# Tuning a helical minibinder against a DUF3168 protein

The starting design was a 72-residue minibinder with three helices, and it had no reliably modelled position on its target, a DUF3168 domain-containing protein from Sphingobium.

Target sequence: MTSPTNQPLAHRRFKLLRRPPESIRPASPRPQRRDCQGQLLAALDGLTGETGAVEQATLRPWCSATFVGAQHHIMLRITGENAAQQAETLSTSLGEADFKLRGHIVADLAVDEVRPEENGDVTITLVVLTIEDW

Starting binder: SEEEFEEYLEEAKEEAYEELEEAESREEIRDALERVIKEAIRVARKEYGFPNSYIDRLIEALMEIKIEFKNR

The predicted pose of the binder on its target:
């Protein structure tokens, strides 16, 4: 018994990239969005000071018909003998922070996980939603 | 529940219109919209417990209001 239609297709963004085999578009007019995450990371660096560092930062597009945005996943590592207390203080500061990014709105910032490590460090995972303000 | 979200969404949109009506510059519009979006998400998550799929719809609706004021 085989039925190719008994499985629903996975939902995904509808914008399929064309795959022309020899069509090359140098200097393609795609807006750069790296500036948003770069600004966000710089602001976070100011908040973490010397005791924390961005260990990892990724993003994925977050768009609809009416806006263009990004979902950022950022991993911070807090070190030192008081890392747990510093992580708690930082988490509070992050919830109160007013990030002013050029050309972008920080729509939401959530501390997704606070994970103590065996060596006394703490890893903080953030999910940040940004919206392009053009 | 969908009905509860739709009532909340309408309230959030009315608040956004009130805030944006007072704004007189692009910077004030940006600041007002940012305030409304952040507060609307906070209330939706912490007081109503709406899931992320509803949060996406909330943001989408509020950004439509921004487009209306951008064209003024």
């Amino acid at each position: 018994m085989t039925s190719p239609t008994n499985q629903p297709l996975a939902h995904r963004r509808f914008k399929l990239l064309r795959r022309p085999p020899e069509s090359i578009r140098p200097a393609s007019p795609r807006p750069q969005r790296r500036d948003c995450q770069g600004q966000l990371l710089a602001a976070l660096d100011g908040l973490t000071g010397e005791t924390g560092a961005v260990e990892q930062a990724t993003l994925r597009p977050w768009c609809s018909a009416t806006f263009v945005g990004a979902q950022h996943h950022i991993m911070l590592r807090i070190t030192g003998e008081n890392a747990a207390q510093q992580a708690e203080t930082l988490s509070t500061s992050l919830g109160e922070a007013d990030f002013k990014l050029r050309g972008h709105i920080v729509a939401d910032l959530a501390v997704d996980e606070v994970r103590p490590e065996e060596n006394g460090d703490v890893t903080i995972t953030l999910v940040v939603l940004t919206i392009e303000d053009w | 529940s969908e009905e509860e979200f739709e009532e909340y969404l309408e309230e959030a949109k009315e608040e956004a219109y009130e805030e944006l009506e007072e704004a007189e510059s692009r910077e004030e519009i940006r600041d007002a919209l940012e305030r409304v979006i952040k507060e609307a998400i906070r209330v939706a998550r912490k007081e109503y417990g709406f899931p992320n799929s509803y949060i996406d719809r909330l943001i989408e609706a509020l950004m439509e209001i921004k487009i209306e004021f951008k064209n003024r």

All structures and effects here were computed, and none was measured. Each design was made from, and compared with, the best one so far, called the baseline. Mutations always name binder residues, and the residues they contact belong to the target.

## Helix 2 and the target's strand

The first design carried K38R in helix 2, where the lysine had no contacts that could be trusted. The thing to know about K38R is that it strengthened the predicted interaction, and it became the baseline. The arginine hydrogen-bonded to the backbone of target A97 and lay against strand residues V106 and A107. Its broad guanidinium group, well suited to backbone carbonyls, may have anchored the helix.

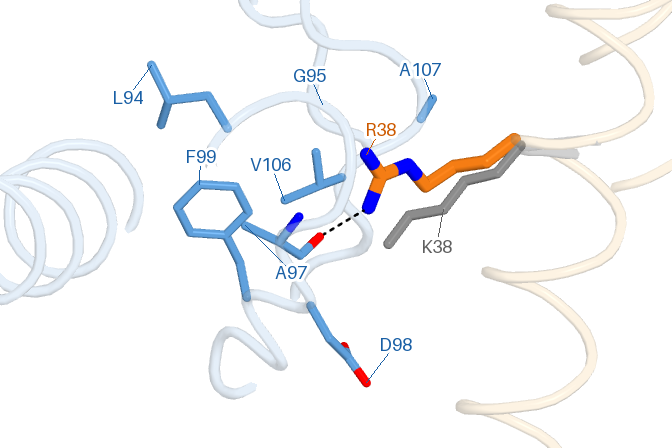
K38R near target A97, V106 and A107, with the old side chain gray, the new one orange and the target's residues blue. Dashes in these pictures mark polar contacts in a single prediction; the text goes by what most predictions agree on, which may be fewer bonds.

E34F/I41E changed two more helix 2 residues. E34 had rested on target I105, near the like-charged D98, and I41 on A107 and D108. Here's what the pair did: it sharply lowered predicted affinity. The binder could no longer be placed reliably. A bulky ring at 34 or an acid beside target D108 could each have been responsible.

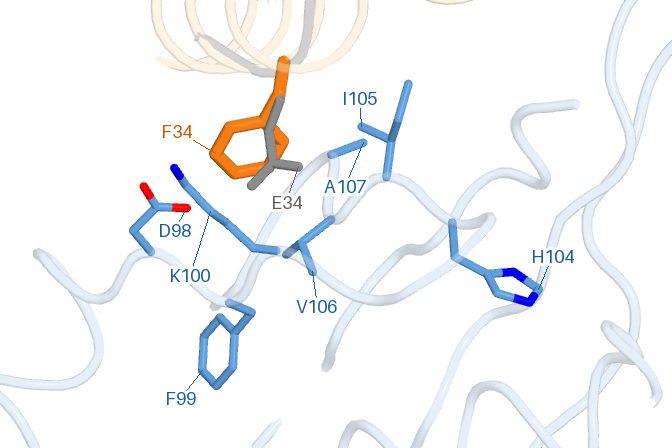
E34F beside target D98, I105 and V106.

## Helix 3 and the region around target W62

E60D shortened a glutamate that hydrogen-bonded to target S64 and touched F67. It was predicted to be binding-neutral, so the baseline stood. The binder shifted, and the aspartate bonded to S64 and T66, suggesting that either acid could reach these hydroxyls.

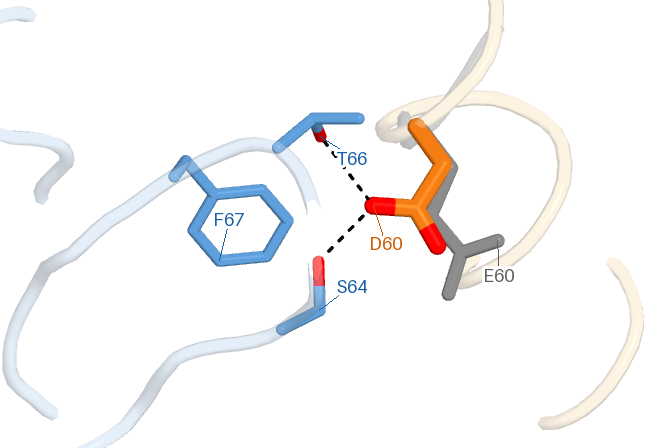
E60D with target S64, T66 and F67.

I59F enlarged a helix 3 residue that sat against target W62. The computed binding call was a large loss. No dependable placement remained, perhaps because a rigid ring did not fit the isoleucine's space.

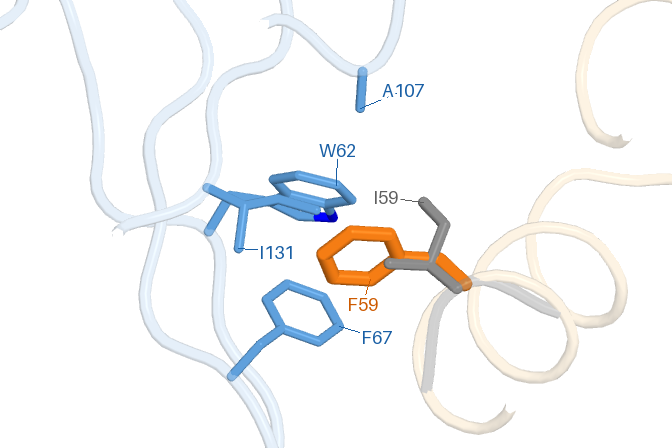
I59F with target W62, F67 and I131.

I59Y replaced the same W62 contact with tyrosine. It greatly weakened the predicted interaction. The placement again became uncertain, pointing to bulk or shape as the problem shared by both rings.

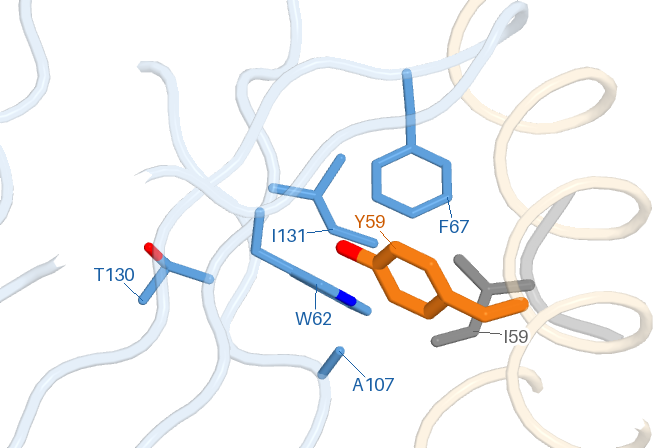
I59Y with target W62, F67 and I131.

## Helices 1 and 2 and the target's loops

E15Y/R30K combined mutations in helices 1 and 2. E15 had no consistent partner, and R30 only grazed target L101 and D133. Together they raised predicted affinity and became the baseline. The binder shifted, and its Y15, Y8, E39 and V43 gathered around target F14, while K30 hydrogen-bonded to the backbone of target L101 and H104. Covering an aromatic ring and satisfying backbone groups could both have helped, but neither mutation was tested alone.

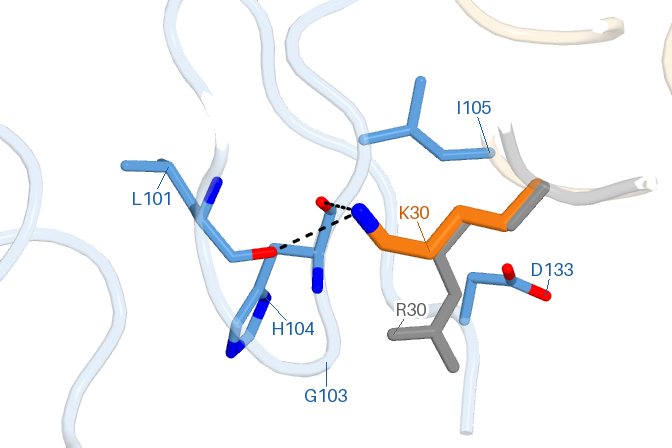
R30K with target L101, H104, I105 and D133.

E18R reversed a helix 1 charge that just brushed target H11. It was neutral for modelled binding and was set aside. The arginine found no lasting partner, so little seemed to depend on this position.

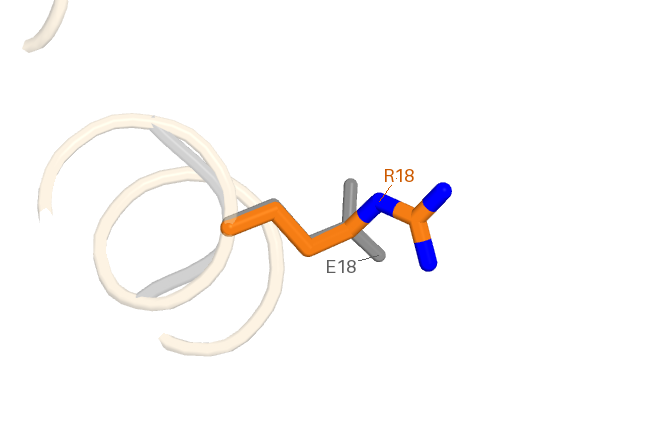
E18R, with no target residue close enough to be drawn.

D31E lengthened the helix 2 acid that formed a salt bridge with target K100. The predicted binding call was no change, and the baseline stayed. Glutamate kept the bridge, which apparently tolerated either length.

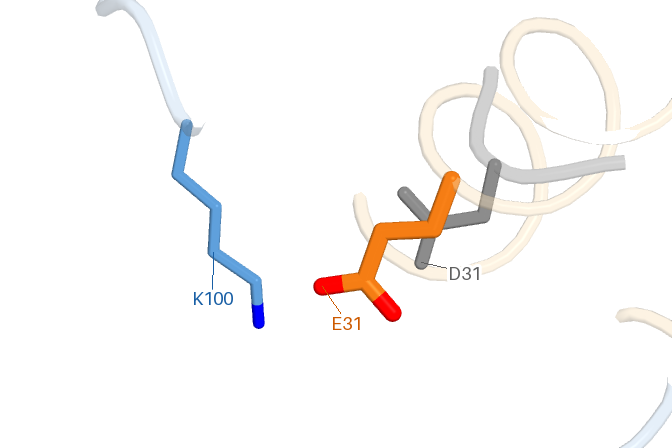
D31E beside target K100.

## Along helices 2 and 3

E60D was tried again on the newer baseline, where E60 bonded to target S64 and T66. It left the predicted interaction essentially alone and was not kept. Aspartate also bonded to both residues and touched F67, again an apparently even trade.

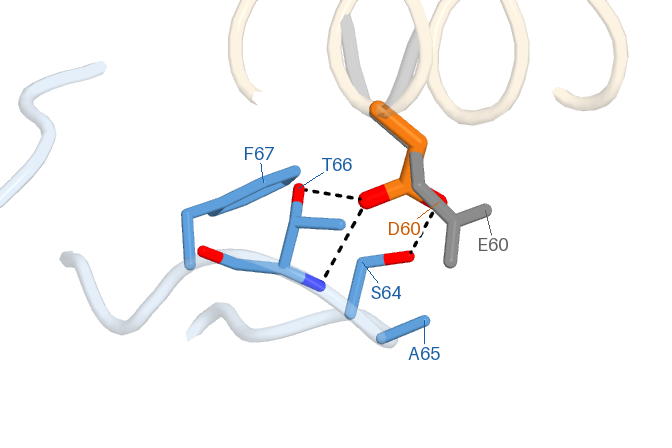
E60D with target S64, A65, T66 and F67.

R42K altered a helix 2 residue in marginal contact with target L17. Computed affinity stayed about the same, and so did the baseline. The lysine made no persistent contact, consistent with a peripheral position.

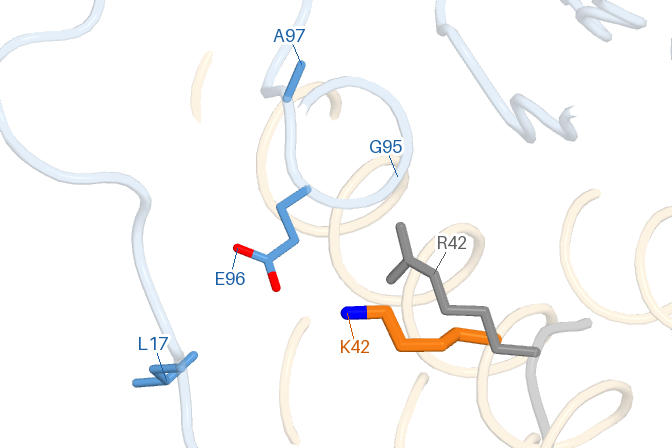
R42K near target L17, G95 and A97.

I59F was also repeated, with I59 now touching both W62 and F67 on the target. It was a large loss for predicted binding. Once more the binder had no clear placement, reinforcing the inference that this spot lacked room for a ring.

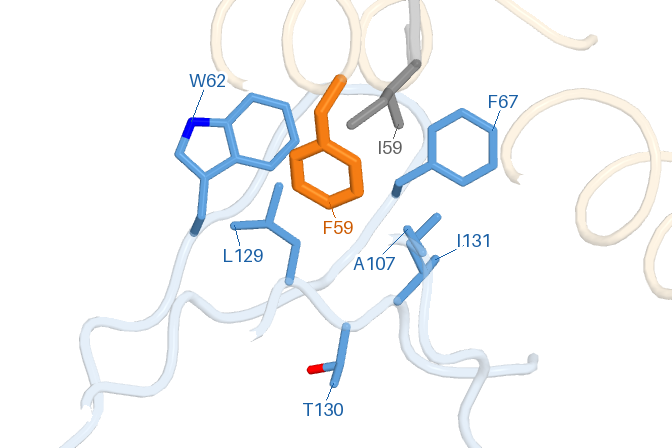
I59F among target W62, F67, L129 and I131.

V43I added a methyl group to a helix 2 residue lying against target F14. The modelled binding call was no change, so valine stayed. Isoleucine also reached target R13, but that extra contact evidently added little.

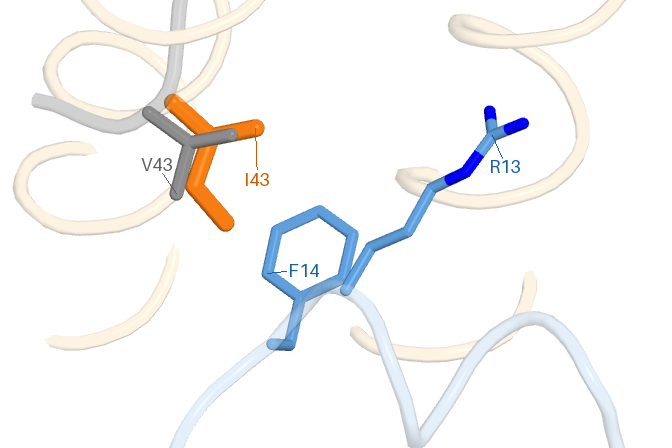
V43I beside target R13 and F14.

M63R put a charge in helix 3 where methionine nestled against target T66, F67 and I131. The thing to know about M63R is that it severely weakened the predicted interaction. The model could not settle on a placement, probably because burying a charge in this largely hydrophobic patch was costly.

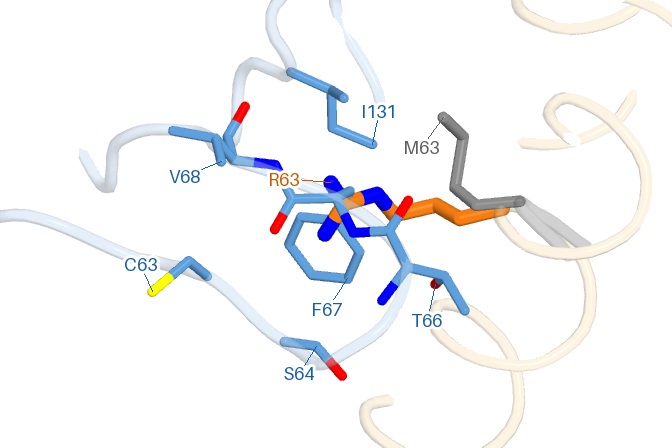
M63R with target T66, F67 and I131.

## Around target I105 and A107

I37L changed the branching of a helix 2 side chain resting on target A107. It raised predicted affinity and became the baseline. Leucine kept that contact, while binder R38 gained a hydrogen bond to the backbone of target G95 and binder Y48 met target R13. Leucine's greater preference for helices may have improved the seating, though its own contacts did not explain the gain.

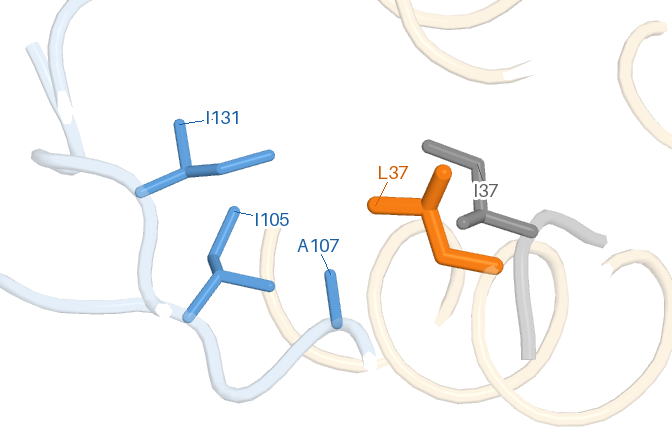
I37L with target I105, A107 and I131.

E34R reversed the charge of the glutamate that lay on target I105 and V106, close to D98. It was a loss for predicted binding. Arginine formed a salt bridge with D98 but also approached the positive K100. Binder D31 lost its bridge to K100, and binder K30 its bond to the H104 backbone. With opposite charges flanking the site, relieving one repulsion seemed to create another.

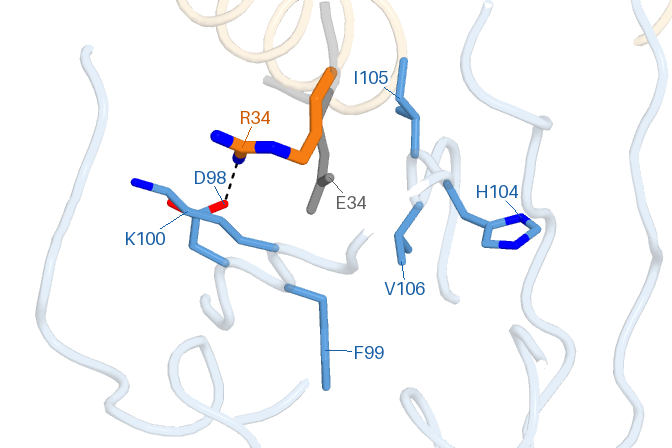
E34R with target D98, K100 and I105.

E34Y put a neutral ring in place of the same glutamate. The computed binding call was a large loss. Tyrosine bonded to the backbone of target A97 and touched D98, I105 and V106, while binder K30 replaced K66 in a salt bridge to target D133. These contacts did not account for so large a drop, though the ring's bulk may have been awkward.

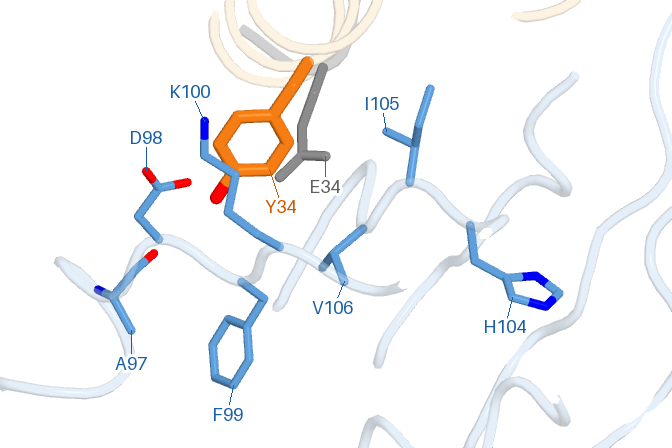
E34Y with target A97, D98, I105 and V106.

## The edges of the interface

R26K changed a residue near the start of helix 2 that scarcely reached target W134. It left the predicted interaction much as it was and was not adopted. Lysine had no regular partner, suggesting that the arginine had contributed little.

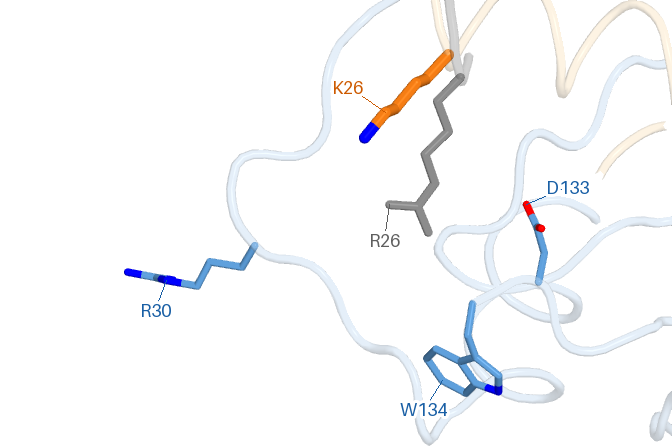
R26K near target D133 and W134.

E64L replaced a helix 3 acid that only skimmed target T66. Here's what it did: it raised predicted affinity, giving a new baseline. Leucine settled against T66 and F67, and binder I67 also reached target F67. A nonpolar side chain probably covered that ring better than a carboxylate could.

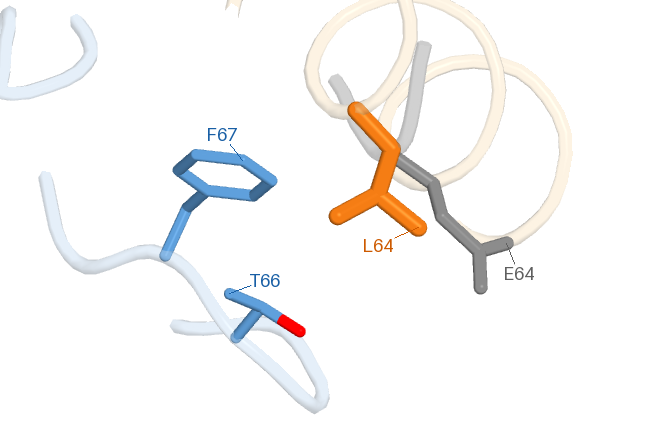
E64L beside target T66 and F67.

## Between the target's loop and strand

E34Q swapped acid for amide at a residue that now touched target I105 and V106 and bonded to the V106 backbone. It was a gain for predicted binding and was kept. Glutamine retained those contacts and added hydrogen bonds to target D98 and the F99 backbone. Binder R35 also gained a salt bridge to D98, although binder D31 now sat near that like charge. Glutamine probably fitted where arginine and tyrosine had not because it was uncharged, close to glutamate in size, and able to both donate and accept hydrogen bonds.

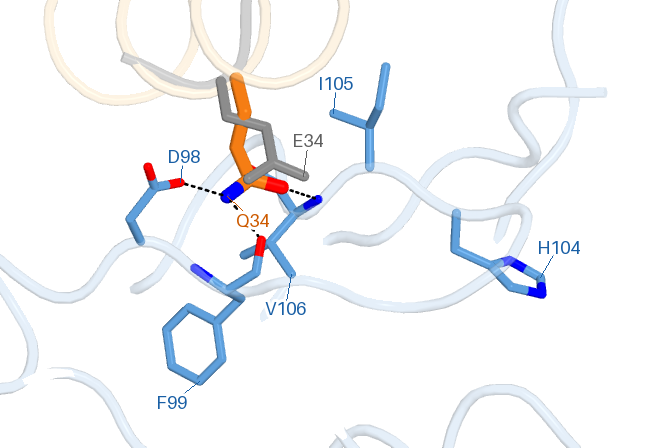
E34Q with target D98, F99, I105 and V106.

## What this target wants from a binder

The best design carried E15Y/R30K/E34Q/I37L/K38R/E64L. It was predicted to bind far better than the start, with a confidently modelled interface.

Final binder: SEEEFEEYLEEAKEYAYEELEEAESREEIKDALQRVLREAIRVARKEYGFPNSYIDRLIEALMLIKIEFKNR

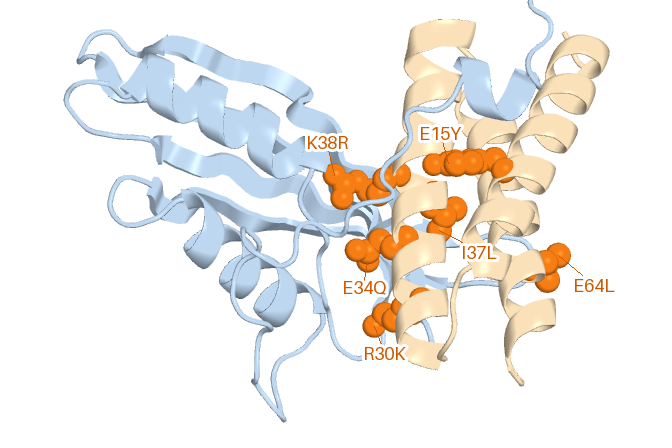
The whole final complex, with the target pale blue, the binder pale orange and the side chains that differ from the start as orange spheres.

The predictions favored helix 2 lying along target I105 to D108, with arginine at binder position 38 and glutamine at 34 bonding to the target's backbone, and leucine at 37 against A107. They also favored tyrosine at 15 over target F14 and lysine at 30 against the backbone of target L101 and H104, though only as a pair.

On helix 3, they favored nonpolar, nonaromatic side chains: isoleucine at 59 against target W62, methionine at 63 against F67 and I131, and leucine at 64 against F67. Either acid served at binder positions 31 and 60, and the substitutions tried at 18, 26, 42 and 43 made little difference.

The predictions argued against aromatic rings at 59, arginine at 63, arginine or tyrosine at 34, and the E34F/I41E combination. Overall, they favored side chains that fitted the available space, covered the target's hydrophobic patches and hydrogen-bonded to its exposed backbone.